Client: The target is the terminase small subunit: MTNTTASPATLPDIQKAAIDAISKSLTATDNVRTDLLRDAARYFIDARQHFFTREGEPDWLGRTYAYRTWVREVMSAAHVPADTVTSLQAAIRYHSGNVLRDRLSEEEVDDLGLRKESPKERSVEKRERSSSTMNIFGGGAELTSAEDILQLCTLTLRALARVNAASIAKLPAKERKLARAALRRVADRAEELSS
The starting binder is: MYEEFYRRLSSYLRDGNREDAIDYAVDFLRERGIEDAELAEEITFEVLDEAFDEDGIEEDELGEDGAAFRMLIVERIYDLLIERIEEENQ

Backbone model:
């Protein structure tokens, strides 16, 4: 395995670069911090080429146990505080997705099942499609108005209408039993409310 | 048991603790007969992909205001994990 002159090619060199970028990001602010996290994301993507799925493909999605363990070792070596690891990993994951979409062909993105739209583009698209479903299902607040309760019922009936009894009957016996039990729970709650 | 599973996984998903959610599901599988860590992780990601795809629920919908989505997705994940445990132990 011969390194190129463009970037670190060995996993130990990639690891050192990732640790350095992450460590520096802990005390950086504004654009400097963002640039360091983008660098860390590039190093994380570089590292994925050294980890392989059970099928022998590079771990582009970063899902193997070995890769996830390597990331934990990097965070530990960079002395990332425990209460910061989640947000830092989320930020690096955001940039890693952008790096992958930039480096891979459309065919490779499709083969991996990655979405072509950025998280920002998906958020805008979802908001435009329907906000009423989000308001009814996504809120923690009690529904108290007749309008909201009726809308909940309408949306629930529309969702249930997508399921056909014949399709349930065709399920393998175990799956059929689980589906019917779940439907029973919905029915029981609706009956409770209508009494 | 499902109540403890729901409490733990729902909290992780609400708080955006993706790695903890994955680790918890992996441990759930390993405690119930899928002892190989690589296999358990593979199964976990397959379950997560199926659960989120089937209902069209995104991870960013599971925050503080997403209680109904969390209920649906956690129950789906649980059921799929149990199914895979039974398949692997047959």
């Amino acid at each position: 395995m011969t390194n190129t002159t463009a970037s670190p090619a060995t996993l130990p060199d990639i690891q050192k670069a990732a640790i350095d970028a992450i460590s520096k990001s802990l005390t950086a602010t504004d654009n400097v911090r963002t640039d360091l996290l983008r660098d860390a994301a590039r190093y994380f993507i570089d590292a994925r080429q050294h980890f392989f799925t059970r099928e022998g493909e590079p771990d582009w999605l970063g899902r193997t146990y070995a890769y996830r363990t390597w990331v934990r070792e990097v965070m530990s070596a960079a002395h990332v505080p425990a209460d910061t690891v989640t947000s830092l990993q989320a930020a690096i994951r955001y940039h890693s997705g952008n790096v992958l979409r930039d480096r891979l062909s459309e065919e490779e993105v499709d083969d991996l099942g990655l979405r072509k739209e950025s998280p920002k583009e998906r958020s805008v698209e979802k908001r435009e499609r329907s906000s009423s479903t989000m308001n009814i299902f996504g809120g923690g607040a009690e529904l108290t108005s007749a309008e909201d309760i009726l809308q909940l019922c309408t949306l629930t009936l529309r969702a249930l209408a997508r399921v056909n009894a014949a399709s349930i009957a065709k399920l393998p016996a175990k799956e059929r039993k689980l589906a019917r039990a779940a439907l029973r729970r919905v029915a029981d709650r609706a009956e409770e409310l209508s009494s | 048991m499902y109540e403890e599973f729901y409490r733990r996984l729902s909290s992780y998903l609400r708080d955006g603790n993706r790695e903890d959610a994955i680790d918890y599901a992996v441990d759930f599988l390993r405690e119930r007969g899928i002892e190989d860590a690589e296999l358990a992780e593979e199964i976990t990601f397959e379950v997560l992909d199926e659960a989120f795809d089937e209902d069209g629920i995104e991870e960013d919908e599971l925050g503080e205001d997403g209680a109904a989505f969390r209920m649906l997705i956690v129950e789906r994940i649980y059921d799929l994990l149990i199914e895979r445990i039974e398949e692997e132990n047959q």

Consultant: All structures and binding outcomes here are computed predictions, not laboratory measurements.

Client: The starting binder is our reference. What happens with the swaps G16Y and I22D?

Consultant: The binder's loop residue Gly16 grazes target Thr86, while Ile22, in helix 2, rests against target Arg68. The pair is expected to reduce affinity, and the variant has no reliable bound position. Losing glycine's flexibility or isoleucine's packing could be responsible, but the two effects can't be separated.

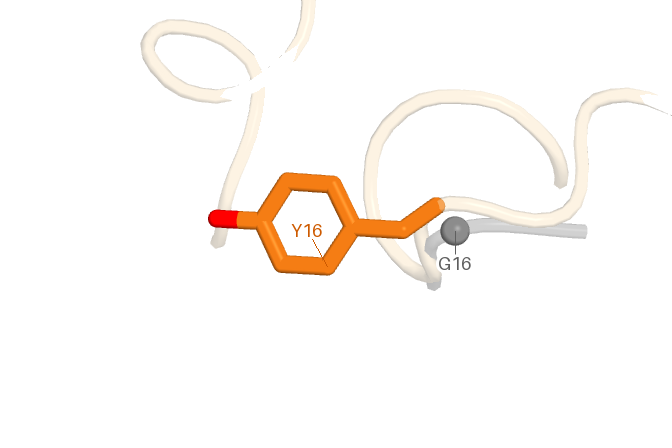
G16Y is overlaid on the reference pose, with old in gray and new in orange; target residues, otherwise blue, are too distant to appear. These views use one predicted model apiece and draw its polar contacts as dashes; a bond that most other predictions lack is treated as absent in the text.

Client: What about G16H together with E58Y?

Consultant: Besides Gly16 near target Thr86, this changes Glu58, a binder loop residue that forms a salt bridge with target Arg115 and leans on Lys126. Reduced affinity is expected, with no dependable placement of the binder. Tyrosine cannot replace the charge pairing, though the loss of glycine may also matter.

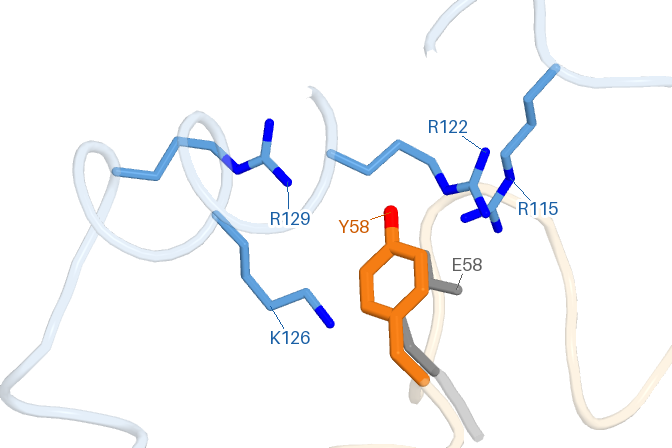
E58Y is overlaid on the reference pose beside target Arg115, Arg122, Lys126 and Arg129.

Client: And E61P on its own?

Consultant: Glu61 sits in a binder loop and just brushes target Lys126. Proline here is expected to reduce affinity, and the binding arrangement becomes uncertain. It may constrain the loop or remove a useful negative charge near a basic surface.

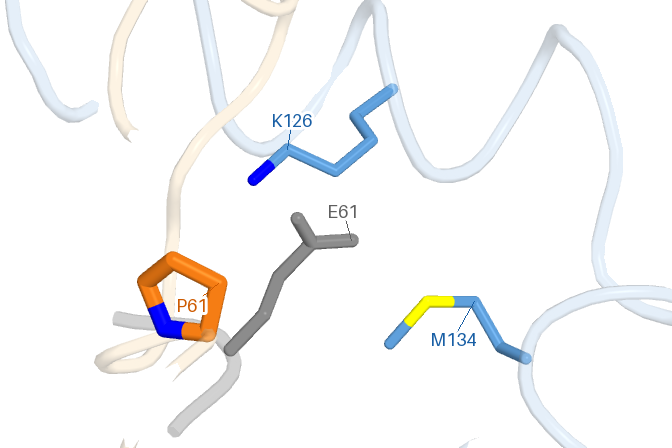
E61P is shown on the reference pose with target Lys126 and Met134.

Client: How does D36W fare with E58Y?

Consultant: Both are in binder loops: Asp36 lightly touches target Arg54, and Glu58 meets target Arg115 and Lys126. This variant is expected to reduce affinity, and no trustworthy complex emerges. Trading two acids for aromatics plausibly weakens attraction to those basic residues. E58Y never appears alone, so its share is unknown.

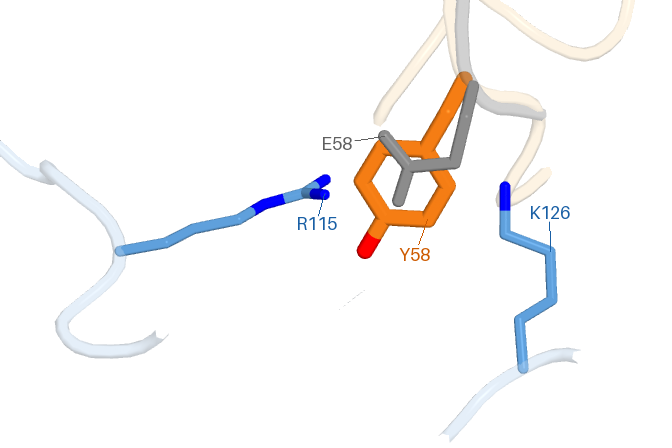
E58Y is placed on the reference pose near target Arg115 and Lys126.

Client: What does E42A do?

Consultant: Glu42, in binder helix 3, makes a salt bridge with target Arg54 but also lies near the like charge of target Glu55. The swap is expected to reduce affinity, leaving the pose unresolved. Alanine removes both attraction and repulsion, which suggests the bridge is worth more than the repulsion costs.

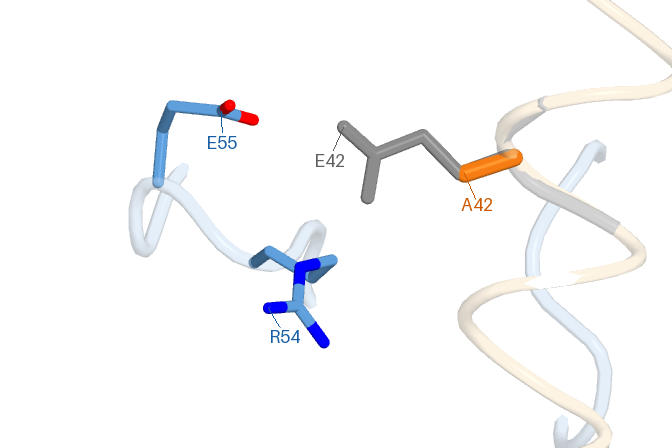
E42A appears on the reference pose with target Arg54 and Glu55.

Client: How about A67K, in binder helix 4?

Consultant: Ala67 has no consistent contact with the target. Affinity is expected to stay about the same. The binder shifts, but lysine finds no lasting partner either, which probably explains the indifference. The swap isn't kept.

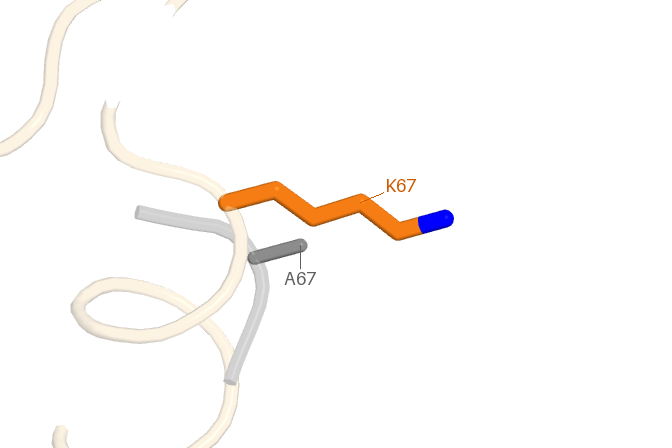
A67K is shown with no target residue near enough to draw.

Client: What if E41D and D65N come together?

Consultant: Glu41, in binder helix 3, lies against target Tyr65, hydrogen-bonds to its backbone and pairs with target Arg68. The binder's loop residue Asp65 has no regular partner. Expected affinity is essentially unchanged, so the reference stands. Asp41 preserves those interactions and Asn65 stays unengaged, although binder Glu19 loses its bridge to Arg68. The shorter acid seems an adequate substitute.

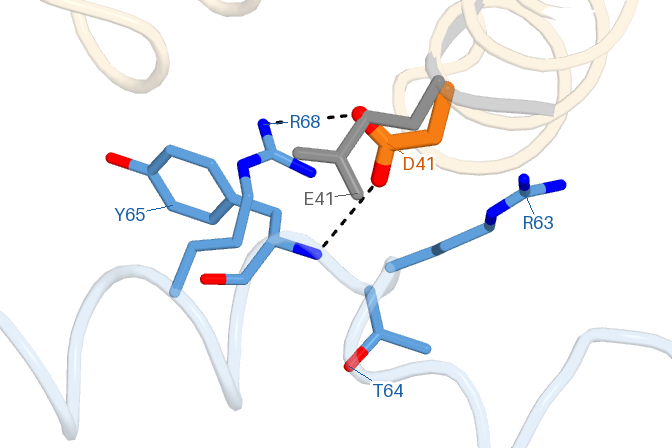
E41D is shown among target Arg63, Thr64, Tyr65 and Arg68, with the old binder overlaid on the new pose.

Client: What is the prediction for F45Y?

Consultant: Phe45, in binder helix 3, lays its ring against target Arg63 and Arg68. Tyrosine is expected to reduce affinity, and the binder has no convincing placement. The only addition is a hydroxyl, so the site may lack room for it or a partner to compensate for burying it.

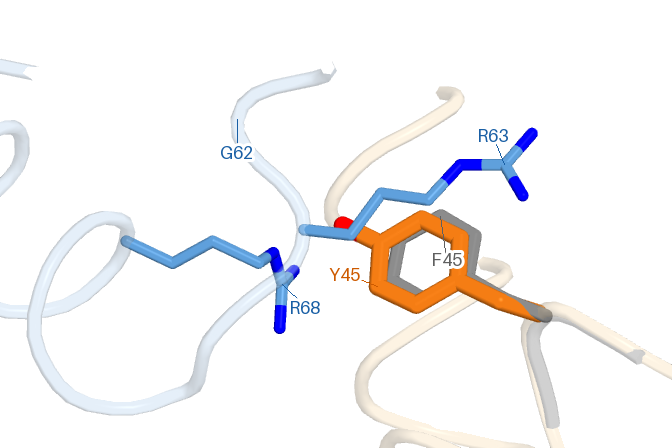
F45Y is overlaid on the reference pose with target Gly62, Arg63 and Arg68.

Client: And E86M?

Consultant: Glu86, in binder helix 4, makes no persistent target contact. The swap is expected to reduce affinity, with no reliable pose. The contacts don't explain this result.

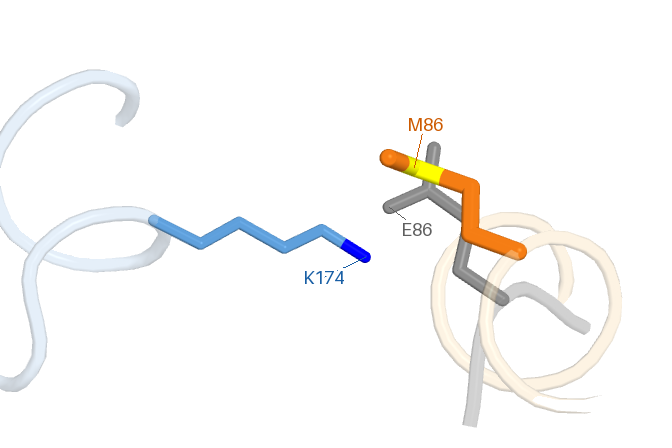
E86M is drawn on the reference pose with target Lys174.

Client: How does N17A compare?

Consultant: Asn17, in a binder loop, skims target Thr86. Alanine is expected to enhance affinity, and this variant becomes the reference. Ala17 still only skims Thr86, but the binder repositions: its Glu41 gains packing against target Thr64 and Arg68 while losing the hydrogen bond to the Tyr65 backbone. The benefit may therefore be indirect, arising from how the binder sits.

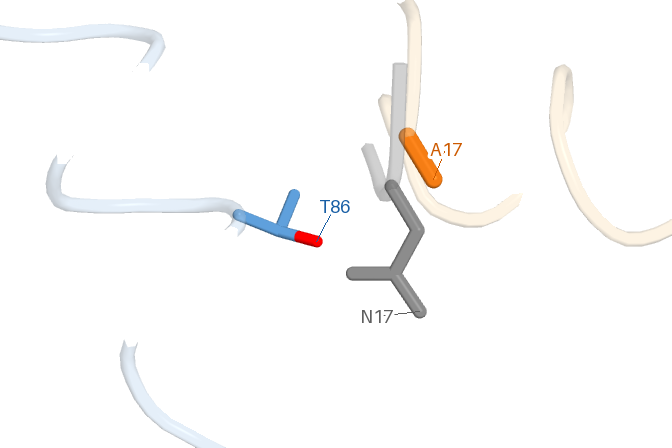
N17A is shown next to target Thr86.

Client: With Ala17 in place, what does R30V do?

Consultant: Arg30, in binder helix 2, has only a glancing contact with target Tyr65. Valine is expected to reduce affinity sharply, and no clear binding mode remains. So light a contact hardly explains that, though valine lacks arginine's reach and hydrogen-bonding groups and is less suited to a helix.

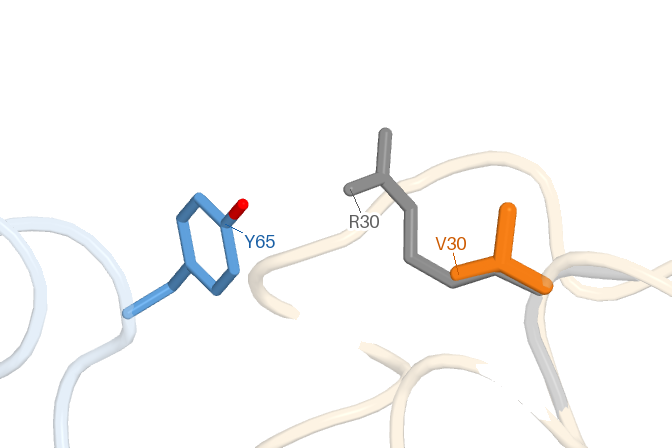
R30V is set on the reference pose beside target Tyr65.

Client: What about E38N?

Consultant: Glu38, in binder helix 3, nestles against target Arg54, Thr64 and Tyr65 and hydrogen-bonds to the backbone of Tyr65 and Ala66. The expected effect is reduced affinity. Asn38 retains only the Arg54 packing, probably because it is too short to reach the backbone.

The pose also moves. Binder Glu41 leaves target Thr64, binder Glu61 trades target Lys126 for a bridge to Arg158, and binder Phe69 meets target Leu157, apparently without making up the loss.

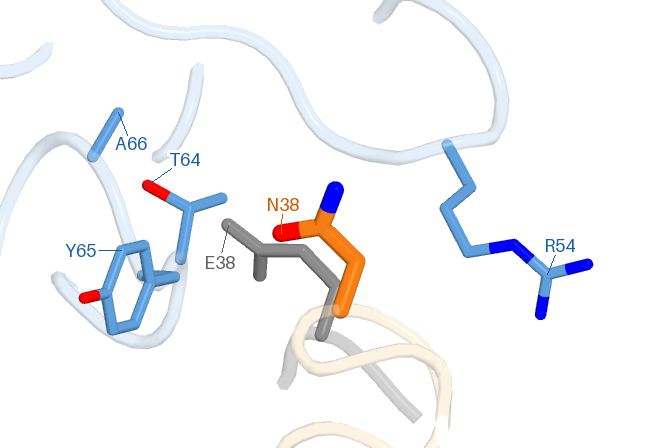
E38N is shown with target Arg54, Thr64, Tyr65 and Ala66.

Client: How do A37P and D55L behave together?

Consultant: Both lie in binder helix 3, where Ala37 sits against target Tyr65 and Asp55 grazes target Arg158. Together they are expected to enhance affinity, so both join Ala17 in the reference. Pro37 keeps the Tyr65 contact, Leu55 brushes target Thr154 and Arg158, and binder Glu61 exchanges its packing on target Lys126 for a salt bridge with Arg158. Proline may steady the start of the helix, or the new bridge may help, but neither swap can be credited alone.

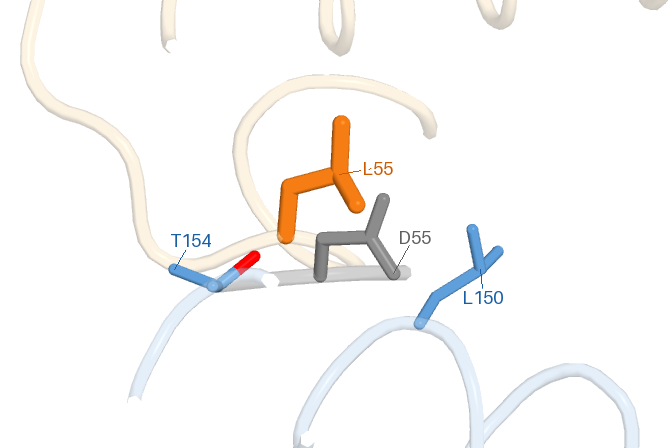
D55L is shown near target Leu150 and Thr154.

Client: What follows from D49L?

Consultant: Asp49, in binder helix 3, forms a salt bridge with target Arg63. A large reduction in affinity is expected, and the binder cannot be placed with confidence. Leucine offers that arginine no countercharge, so the bridge is probably an important anchor.

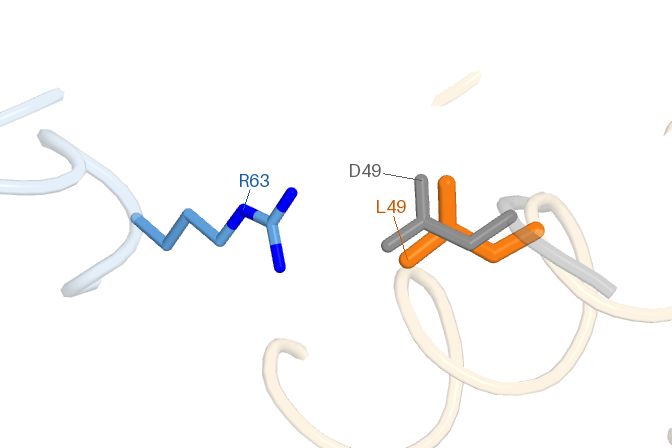
D49L is shown beside target Arg63.

Client: And D23Y?

Consultant: From binder helix 2, Asp23 bridges to both Arg68 and Arg72 of the target. Tyrosine is expected to reduce affinity greatly, with no settled pose. It likely gives up both charge pairings at once and may also crowd the arginines.

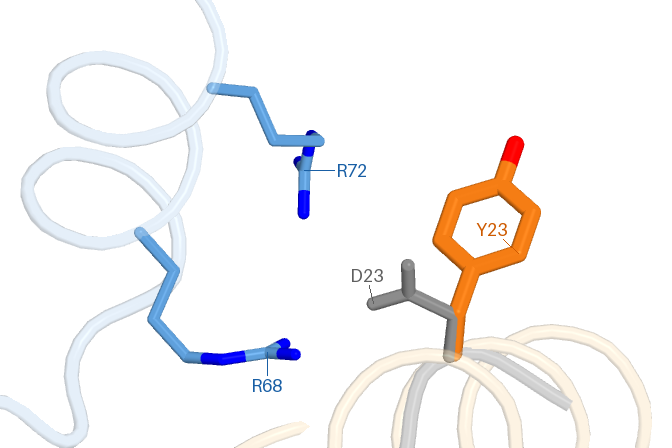
D23Y is overlaid on the reference pose with target Arg68 and Arg72.

Client: What happens with P37W?

Consultant: The binder's Pro37 rests on target Tyr65. This swap is expected to reduce affinity severely, leaving no credible bound arrangement. Both alanine and proline fit against that ring, so tryptophan is probably too bulky.

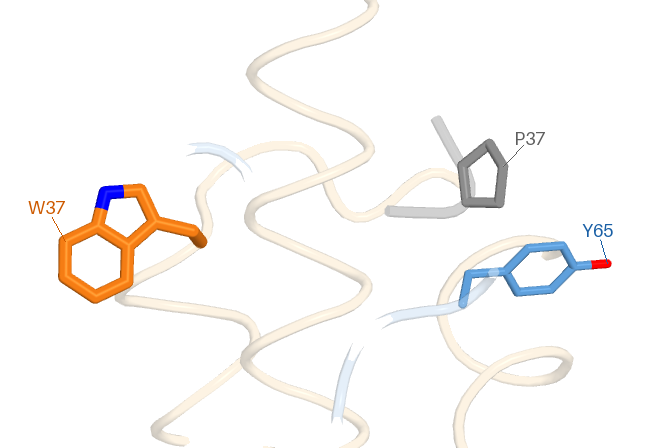
P37W appears on the reference pose next to target Tyr65.

Client: How does E41S fare?

Consultant: In the reference, binder Glu41 presses against target Thr64, Tyr65 and Arg68 and forms a salt bridge with Arg68. Serine is expected to enhance affinity substantially, making this the new reference. Ser41 hydrogen-bonds to the backbone of target Arg63 and still contacts Tyr65. As the binder shifts, its Val26 packs against Tyr65, its Arg30 hydrogen-bonds to that residue, and its Arg18 is no longer near the like charge of Arg63.

A small, neutral side chain seems to allow a closer fit than either acid, outweighing the lost bridge.

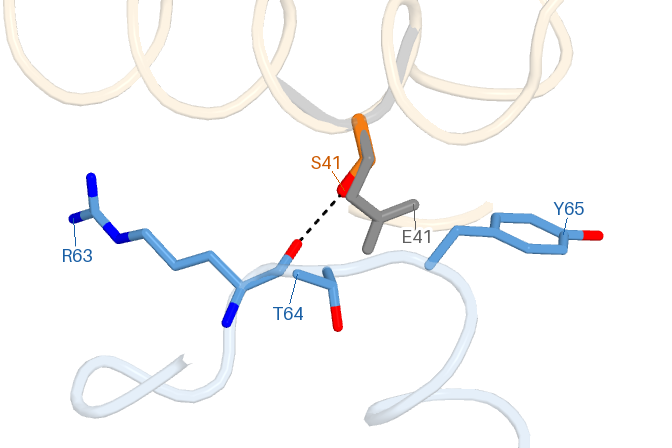
E41S is shown with target Arg63, Thr64 and Tyr65, with the old binder overlaid on the new pose.

Client: What about E38Q with E42W?

Consultant: Binder Glu38 contacts target Arg54, Thr64 and Tyr65 and bonds to the backbone of Tyr65 and Ala66. Binder Glu42 pairs with Arg54, close to target Glu55. The combination is expected to reduce affinity markedly and yields no dependable complex. Removing both charges near Arg54 may be the cause, as may tryptophan's bulk; the swaps' contributions can't be separated.

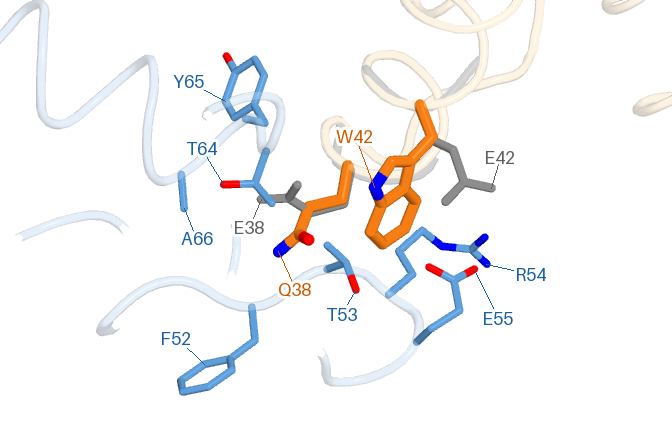
E38Q and E42W are overlaid on the reference pose, with target residues including Arg54, Glu55, Thr64, Tyr65 and Ala66.

Client: Which variant is best overall?

Consultant: The one carrying N17A, A37P, E41S and D55L, whose predicted affinity is far higher than the starting binder's. Its sequence is: MYEEFYRRLSSYLRDGAREDAIDYAVDFLRERGIEDPELASEITFEVLDEAFDELGIEEDELGEDGAAFRMLIVERIYDLLIERIEEENQ

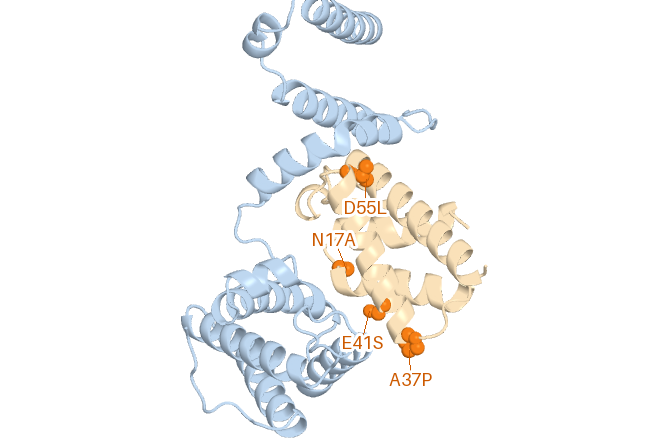
The whole final complex shows the target in pale blue and the binder in pale orange, with side chains that differ from the start as orange spheres.

Client: So what does this target want from a binder?

Consultant: The predictions favor acids on binder helices 2 and 3 facing the target's arginines: Asp23 for Arg68 and Arg72, Asp49 for Arg63, and Glu42 for Arg54. The final model also pairs binder Glu19, Asp53 and Glu61 with target Arg68, Arg129 and Arg158, respectively, though no swap isolates those bridges.

They also favor a close fit around target Tyr65. On the binder, that means a compact residue such as proline at 37, glutamate at 38 to reach the target's backbone, a small polar serine at 41, and Val26 and Arg30 alongside. Phenylalanine is preferred to tyrosine at 45, and alanine to asparagine at 17.

The predictions argue against replacing the anchoring acids with nonpolar or aromatic residues, putting a large ring at 37, or using valine at 30 or proline at 61. Not every salt bridge needs keeping, however: at binder position 41, they favor fit over charge.